# Mutating a nanobody against a RES domain-containing protein

The target is a RES domain-containing protein from a hydrothermal vent metagenome.

Target sequence: MNDYYYHRASPLEAGFFESDVSLKDLSENKSKASQVYLPEPVHLKLLDDIDYQSLEDILFTPLSLIRNDVLNSLLSINLYQTQFLPVDIEQDERFSEDYFILYNYNMIPSKEAIVQTEKDSNTVNKKINWDNLAKRPLDQRMLFYIENEPNITIVHQSIKEIFNEAEIEWDFIKMT

Starting nanobody, numbered sequentially along the chain: EVQLVESGGGLVQAGGSLRLSCVASGITVKDRDLAWYRQPPGNERDWVATITPKGTYYADSVKGRFTVSRDNAKNTLYLQMNSLEPEDTATYYCWDFREFIWGQGTLVTVSS

Structure prediction before any mutation:
Amino acid sequence: MNDYYYHRASPLEAGFFESDVSLKDLSENKSKASQVYLPEPVHLKLLDDIDYQSLEDILFTPLSLIRNDVLNSLLSINLYQTQFLPVDIEQDERFSEDYFILYNYNMIPSKEAIVQTEKDSNTVNKKINWDNLAKRPLDQRMLFYIENEPNITIVHQSIKEIFNEAEIEWDFIKMT
Amino acid sequence: EVQLVESGGGLVQAGGSLRLSCVASGITVKDRDLAWYRQPPGNERDWVATITPKGTYYADSVKGRFTVSRDNAKNTLYLQMNSLEPEDTATYYCWDFREFIWGQGTLVTVSS
């Protein structure tokens, strides 16, 4: 069985950090399905009213941030076209290195991933072509996104199972 | 079968308001993760707003000006857009995360 999930982004996470040029650059590279080389950690500034100690194991901004224990749970597998980028989080001149960006550039082209359905001449819907995606080796469909949708990360049940075994809280929603 | 149909777009002057509608069928909007995305001419699609059972959420560029809501009786998602700016010009799409599905979109043009 190949079940797929998305993580329900926490809206507080979308507003946790000041805007950062590095995040815009990384989002652009992700849209191009390109790996990155960063000589220094990504610097993020946490808004003053956010309690750092209340931050979850996985934070969704334009990119996914994961805490060290999430990273450790993933080290046992080889994630296709994925980099873990170090992050420095600053708040009130204090710095923390507890998080990494899970930079996944495993883009599946729309031509492969999307099928158009027609009901009549005025109704056109687009949806995932799950049968066609299943033709890929599992390692290439464990963690991915679809062309032109880099901010929606899709995970295979095998990743969800790893997080569950590690007791990592992640609000997974099963896709249909 | 799931369908999402966006409407309510049009031409509006800067500072004006519009309300977009997304009528759903094949799913119910109650308790669902739904979003509005927009695609400016010649650019990539941008997230605008999300509604979940936990609440409503907005991109920084629209926070305070846009409001996402749903009417469960009409099975419809809304986007109320106030204080519109030329940078808001885009095709707006209603989005269901669970089905990973969206409609054809509705064009909003904001003139200066």
């Amino acid at each position: 069985m190949n079940d797929y999930y998305y993580h329900r982004a926490s809206p507080l996470e979308a507003g946790f950090f000041e805007s950062d040029v590095s995040l815009k650059d990384l989002s652009e590279n992700k849209s191009k399905a390109s790996q990155v080389y960063l000589p220094e950690p990504v610097h993020l500034k946490l808004l003053d009213d956010i309690d750092y100690q209340s931050l979850e194991d996985i934070l969704f901004t334009p990119l996914s941030l994961i805490r060290n224990d999430v990273l450790n749970s993933l080290l046992s597998i080889n994630l296709y076209q994925t980099q873990f980028l170090p992050v420095d989080i600053e708040q009130d001149e204090r710095f923390s290195e507890d998080y990494f960006i899970l930079y996944n550039y495993n883009m599946i082209p729309s031509k492969e991933a999307i099928v158009q359905t027609e009901k009549d001449s005025n109704t056109v819907n687009k949806k995932i072509n799950w049968d066609n995606l299943a033709k890929r080796p599992l390692d290439q469909r464990m963690l991915f996104y679809i062309e032109n949708e880099p901010n929606i990360t899709i995970v295979h049940q095998s990743i969800k199972e790893i997080f569950n075994e590690a007791e990592i809280e992640w609000d997974f929603i099963k896709m249909t | 079968e799931v369908q999402l149909v966006e409407s309510g777009g049009g031409l509006v002057q800067a500072g004006g308001s519009l309300r977009l509608s997304c009528v759903a069928s094949g799913i119910t909007v109650k308790d669902r993760d739904l979003a509005w995305y927009r695609q400016p001419p010649g650019n990539e699609r941008d997230w605008v707003a999300t509604i979940t059972p936990k609440g409503t959420y907005y991109a920084d560029s629209v926070k305070g000006r846009f409001t996402v809501s749903r009417d469960n009786a009409k099975n419809t998602l809304y986007l109320q857009m106030n204080s519109l700016e030329p940078e808001d010009t885009a095709t707006y799409y209603c989005w269901d995360f669970r089905e990973f599905i969206w409609g054809q979109g509705t064009l909003v043009t904001v003139s200066s």

All structures and binding changes here come from computer evaluation of predicted interfaces, and none is measured.

## CDR3 and the contacts near target R8

Problem: Binder D33, in CDR1, hydrogen-bonds to target Y6 and forms a salt bridge with target R8. In CDR3, W95 packs against target E149 and I152, and F100 sits among target I114, I128, I146, E149, I152 and M175. What happens with D33->I, W95->H and F100->L?

Solution: The mutant is a far poorer predicted binder and has no reliable pose. It gives up a charge pair and shrinks two aromatic side chains at once, so the blame cannot yet be placed.

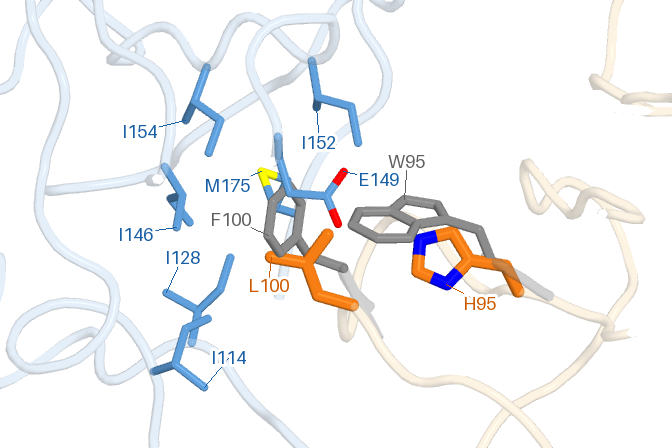
F100->L and W95->H near target I128, I146, E149 and I152, with old side chains gray, new ones orange and target residues blue. Only one of the repeated predictions is pictured each time, with dashes for its possible hydrogen bonds; the text follows the consensus of the predictions, so the two can differ.

Problem: Binder R98, in CDR3, lies against target M175 and T176 and shares a backbone hydrogen bond with T176. Its neighbor E99 also hydrogen-bonds to that threonine. How do R98->Y and E99->D fare?

Solution: The modelled interaction gets much weaker, with no dependable placement. A rigid ring may fit poorly against the target's C-terminus, but the shortened acid could also contribute.

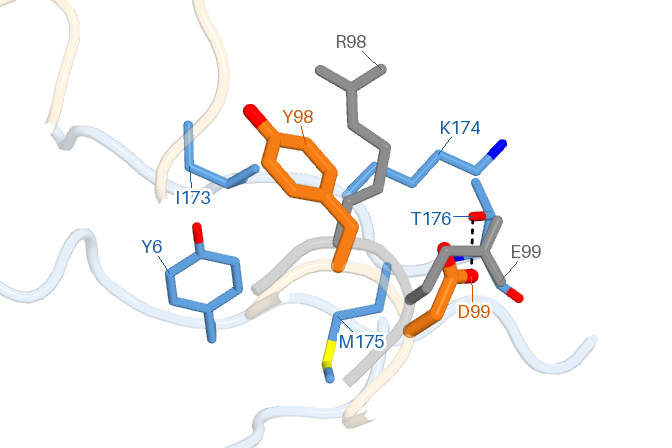
R98->Y and E99->D beside target K174, M175 and T176.

Problem: The starting design remains the incumbent, the best so far. Its D33 holds target Y6 and R8, and its Y57, in CDR2, rests on target P11. What follows from D33->Y and Y57->R?

Solution: The pair is predicted to impair binding severely, and the pose becomes uncertain. Tyrosine cannot replace the charge facing target R8, while arginine offers target P11 no ring to stack on. Either loss could matter.

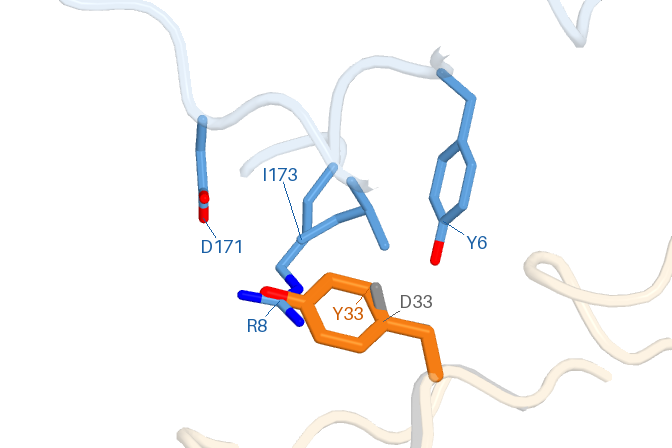
D33->Y near target Y6 and R8, overlaid on the incumbent's pose.

Problem: Asparagine keeps the shape of binder D33 without the charge that pairs with target R8. What if D33->N comes with I101->R, at a CDR3 residue touching target N125?

Solution: This is a much poorer predicted binder, with no convincing pose. The lost salt bridge is one suspect. The other is an added positive charge near target K126 and K127.

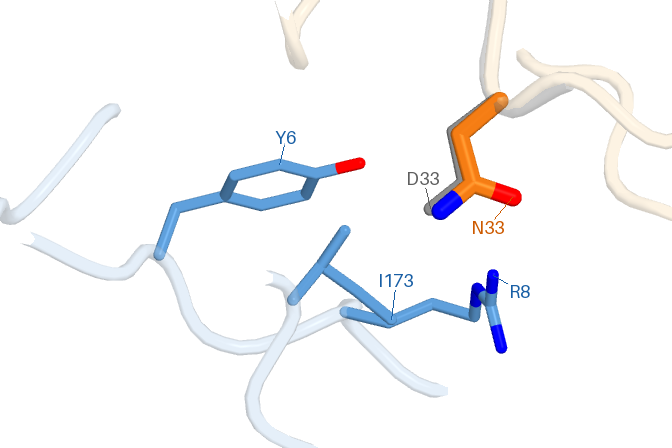
D33->N near target Y6 and R8, overlaid on the incumbent's pose.

## The middle of CDR3

Problem: Binder R98 and E99 meet the target's C-terminus, and F100 occupies a largely hydrophobic pocket. What do R98->T, E99->L and F100->Q do?

Solution: Predicted binding is badly impaired, and no trustworthy complex emerges. A polar amide probably suits the target's isoleucines and methionine poorly, though the mutations are not separated.

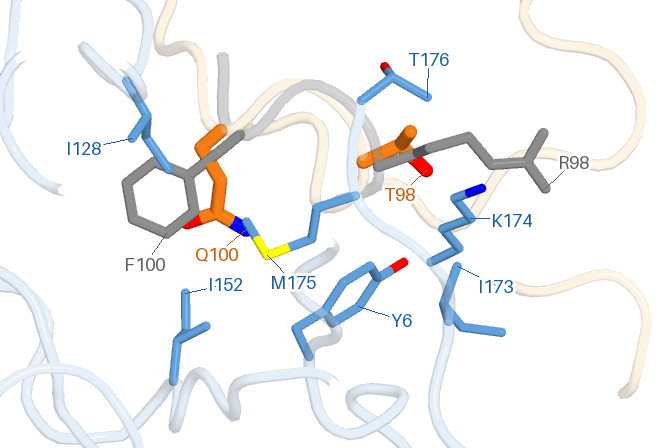
F100->Q and R98->T with target I128, I152, M175 and T176.

Problem: Binder T52, in CDR2, packs against target R8, and F100 against the pocket's isoleucines. How does the nanobody respond to T52->R with F100->L?

Solution: Its modelled interaction weakens sharply, leaving the pose unresolved. The new arginine could be repelled by target R8, and leucine may underfill the pocket.

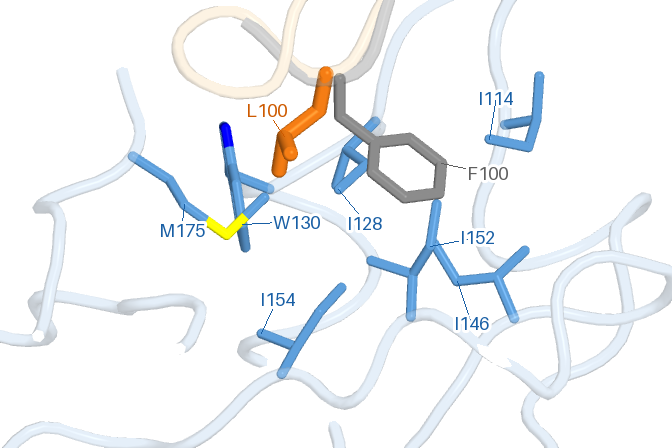
F100->L among target I128, I146, I152 and M175, overlaid on the incumbent's pose.

Problem: Leucine is hydrophobic, like the F100 that contacts target I128, I146, I152 and M175. What does F100->L do alone?

Solution: By itself it makes a far poorer predicted binder, without a credible pose. The pocket appears to need the size and flat face of the ring. This mutation could account for both earlier mutants that contain it, so they say little about their other mutations.

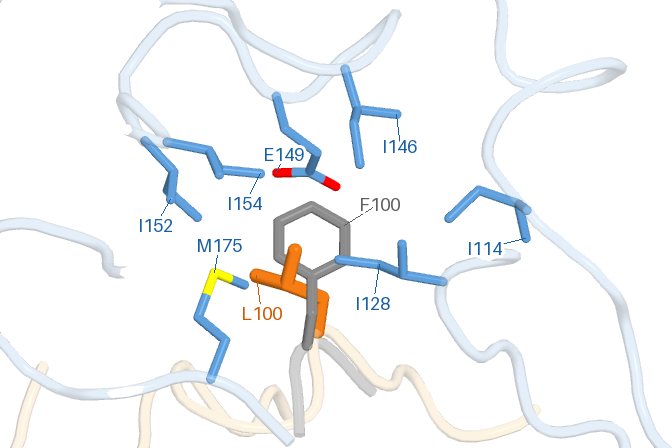
F100->L with target I114, I128, I146, I152 and M175.

Problem: Binder W95 leans on target E149 and I152, and R98 on target M175 and T176. What is the effect of W95->K with R98->A?

Solution: The modelled interaction gets stronger, and this mutant becomes the incumbent. K95 forms a salt bridge with target E149. A98 loses the side-chain packing but keeps the backbone bond to target T176, and binder K54 now packs against target R8. The gain could come from the new charge pair or from removing a bulky arginine.

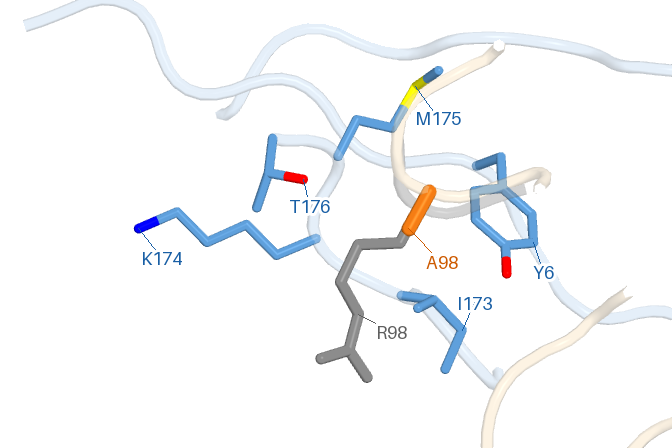
R98->A beside target K174, M175 and T176.

Problem: Binder E99 packs against target T176 and hydrogen-bonds to it. Where does E99->S leave the design?

Solution: Predicted binding is about unchanged, and the incumbent stays. Serine only grazes target K127 and T176, while binder L4 and Q104 lose hydrogen bonds to target N125 and V124. The glutamate's contacts seem dispensable.

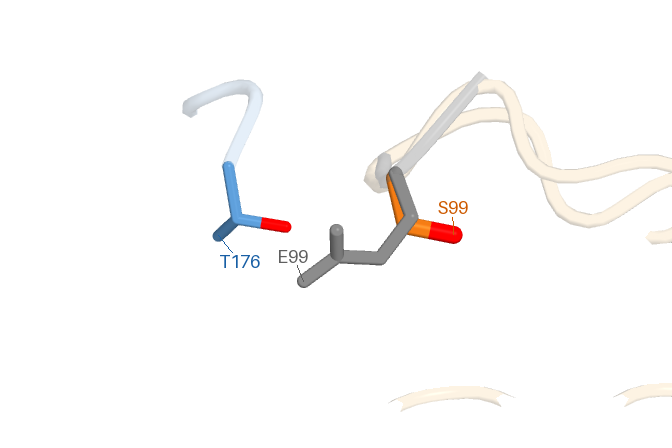
E99->S beside target T176.

## CDR2 and the flanking loops

Problem: In CDR2, P53 packs against target R8, while Y58 has no steady contact. What comes of P53->N and Y58->S?

Solution: The result is a poorer predicted binder. N53 hardly reaches target R8, and binder D33 and K54 lose their packing against it too. S58 stays clear of the target, which points tentatively to the proline.

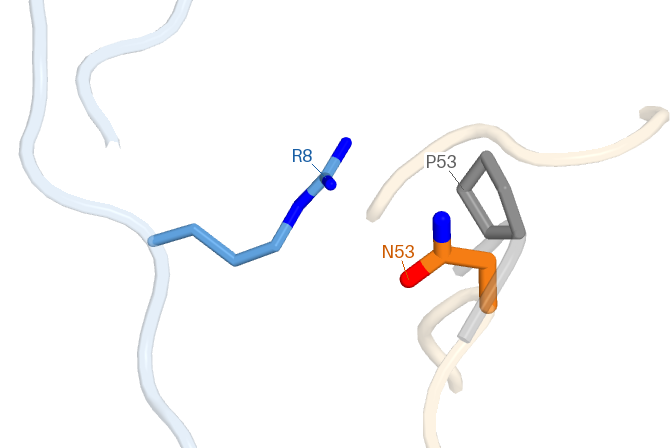
P53->N beside target R8.

Problem: Suppose only that proline, resting on target R8, is replaced. What does P53->L do?

Solution: It is predicted to impair binding. Leucine makes no lasting target contact, despite being larger. With both a polar and a hydrophobic replacement faring worse, proline's compact ring or its restraint on the loop is probably what helps.

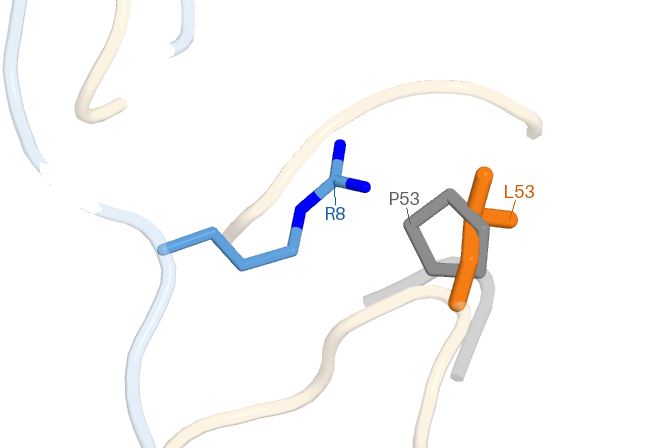
P53->L beside target R8.

Problem: Binder D33 engages target Y6 and R8, Y58 has no regular partner, and A98 bonds through its backbone to target T176. What about D33->Y, Y58->F and A98->Y?

Solution: The modelled interaction becomes far weaker, and the pose is unreliable. Every mutant lacking D33 has fared badly, as have both with tyrosine at 98. Neither change appears alone, so both remain suspects.

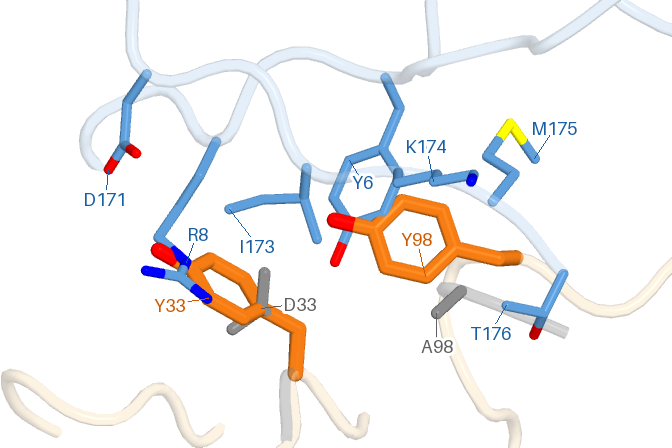
A98->Y and D33->Y near target Y6, R8, M175 and T176, overlaid on the incumbent's pose.

## The rim of the interface

Problem: Binder K95 pairs with target E149. How does K95->R compare?

Solution: It is an about equally good predicted binder, so lysine stays. Arginine keeps the salt bridge, while binder L4 and I101 lose contact with target N125. The two cations appear interchangeable here.

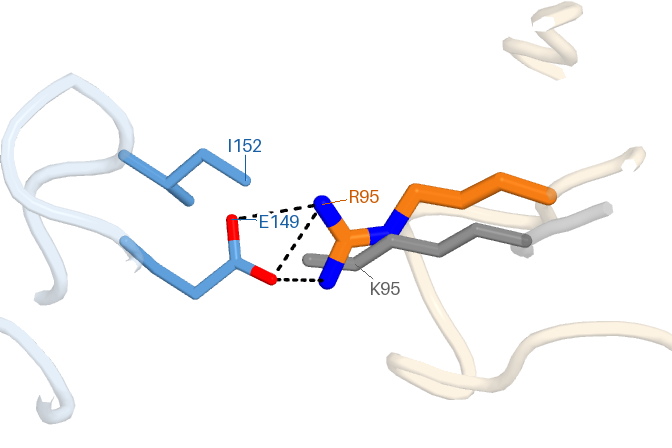
K95->R near target E149 and I152.

Problem: Binder T52 now only brushes target R8, Y58 lacks a steady contact, and E99 hydrogen-bonds to target T176. What do T52->Q, Y58->R and E99->T bring?

Solution: Together they are predicted to improve binding, and all three pass into the new incumbent. Q52 packs against target R8, R58 finds no stable partner, and T99 scarcely meets the target. Binder K54 loses its packing on target R8 and its salt bridge with target D171. Glutamine's longer reach is a plausible source of the gain, but it is not isolated.

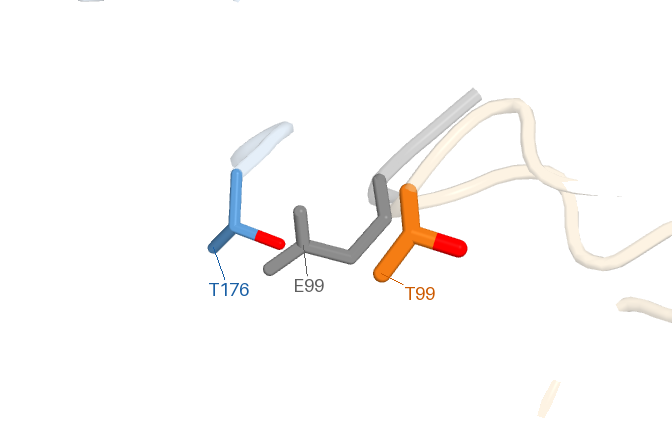
E99->T beside target T176.

Problem: Binder K95 still forms its salt bridge with target E149. What happens when K95->W restores the starting residue?

Solution: The mutant is a better predicted binder and takes over as incumbent. W95 packs against target P150 and I152. Binder Y37 trades its hydrogen bond to target E149 for packing on target P150, W102 now bonds to that glutamate, and F100 touches target I154 in place of I114.

Covering this nonpolar patch seems worth more than the salt bridge. That suggests R98->A drove the earlier gain, although the surrounding sequence has since changed.

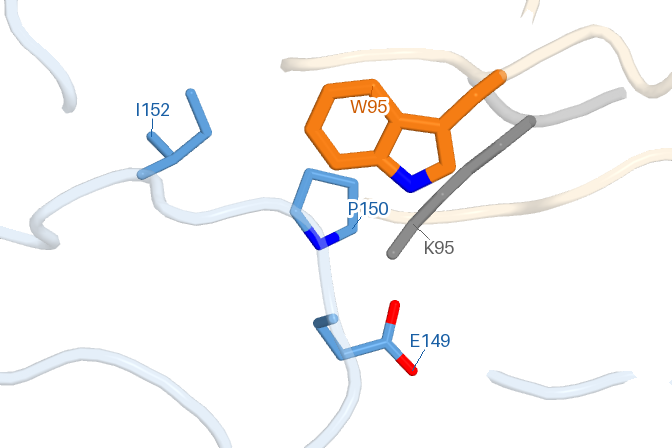
K95->W with target E149, P150 and I152.

Problem: Binder I101 lightly touches target K126 and K127. What does I101->L change?

Solution: The modelled interaction holds about level, and isoleucine is kept. Leucine just skims target K126, so the side chain's branching probably matters little at this edge.

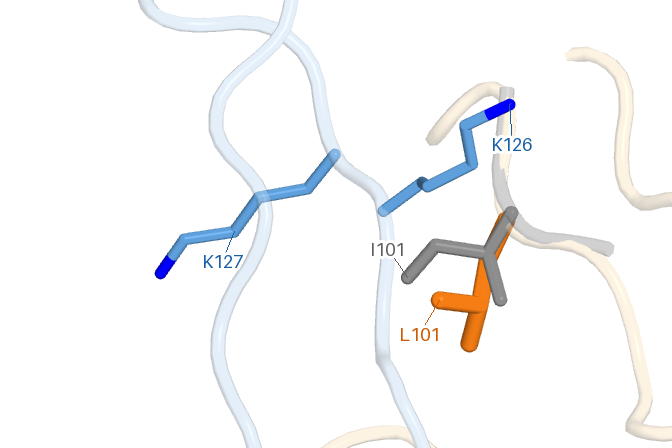
I101->L near target K126 and K127.

Problem: Binder A98 contacts target T176 through a backbone hydrogen bond. How does A98->V fare?

Solution: Predicted binding stays much the same, and alanine remains. Valine keeps the bond and adds packing against target M175 and T176, while binder F100 loses its packing on target I152. There seems to be room for a modest side chain, but no net reward.

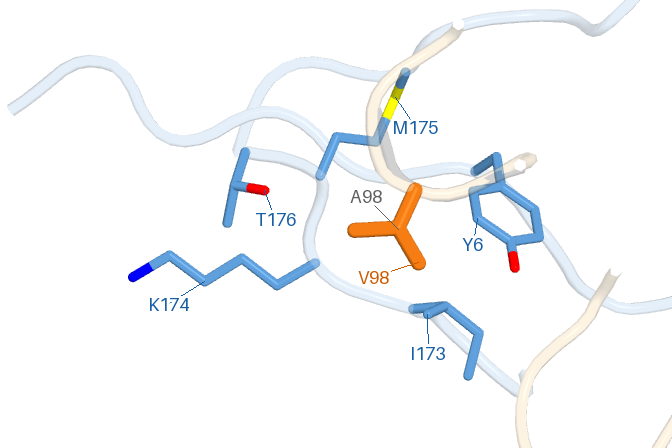
A98->V beside target K174, M175 and T176.

## What this target wants

The best design overall is the incumbent left by K95->W. It differs from the start by T52->Q, Y58->R, R98->A and E99->T, and is a far better predicted binder with a confidently modelled interface.

Final sequence: EVQLVESGGGLVQAGGSLRLSCVASGITVKDRDLAWYRQPPGNERDWVATIQPKGTYRADSVKGRFTVSRDNAKNTLYLQMNSLEPEDTATYYCWDFATFIWGQGTLVTVSS

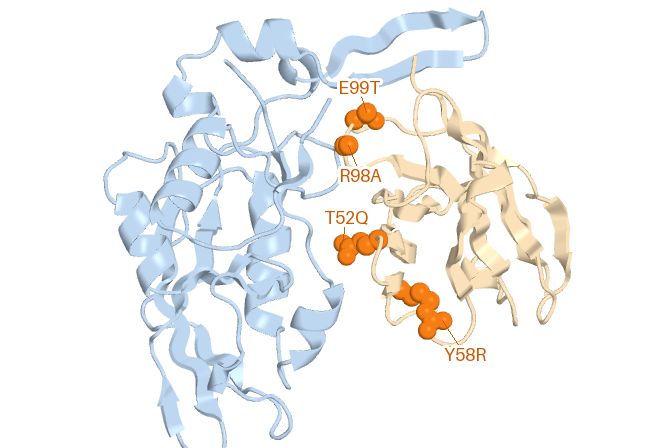
The whole final complex, with the target pale blue, the binder pale orange and side chains that differ from the start as orange spheres.

The predictions favor an aromatic core in CDR3. The clearest requirement is F100, in the pocket formed by target I128, I146, I152, I154 and M175. W95 covers target P150 and I152 and outperforms lysine. F97 lies against target Y6 and I152, though it is never varied.

Around target R8, they favor binder P53 for packing, and probably D33 for its charge and Q52 for its reach, though those two change only in combinations. At binder position 98, a small side chain with the backbone bonded to target T176 is enough. Position 99 tolerates small polar residues, and 101 takes isoleucine or leucine.

The predictions argue against shrinking F100 or making it polar, and against replacing P53. With less certainty, they also discourage removing the acid at 33 or placing a large ring at 98.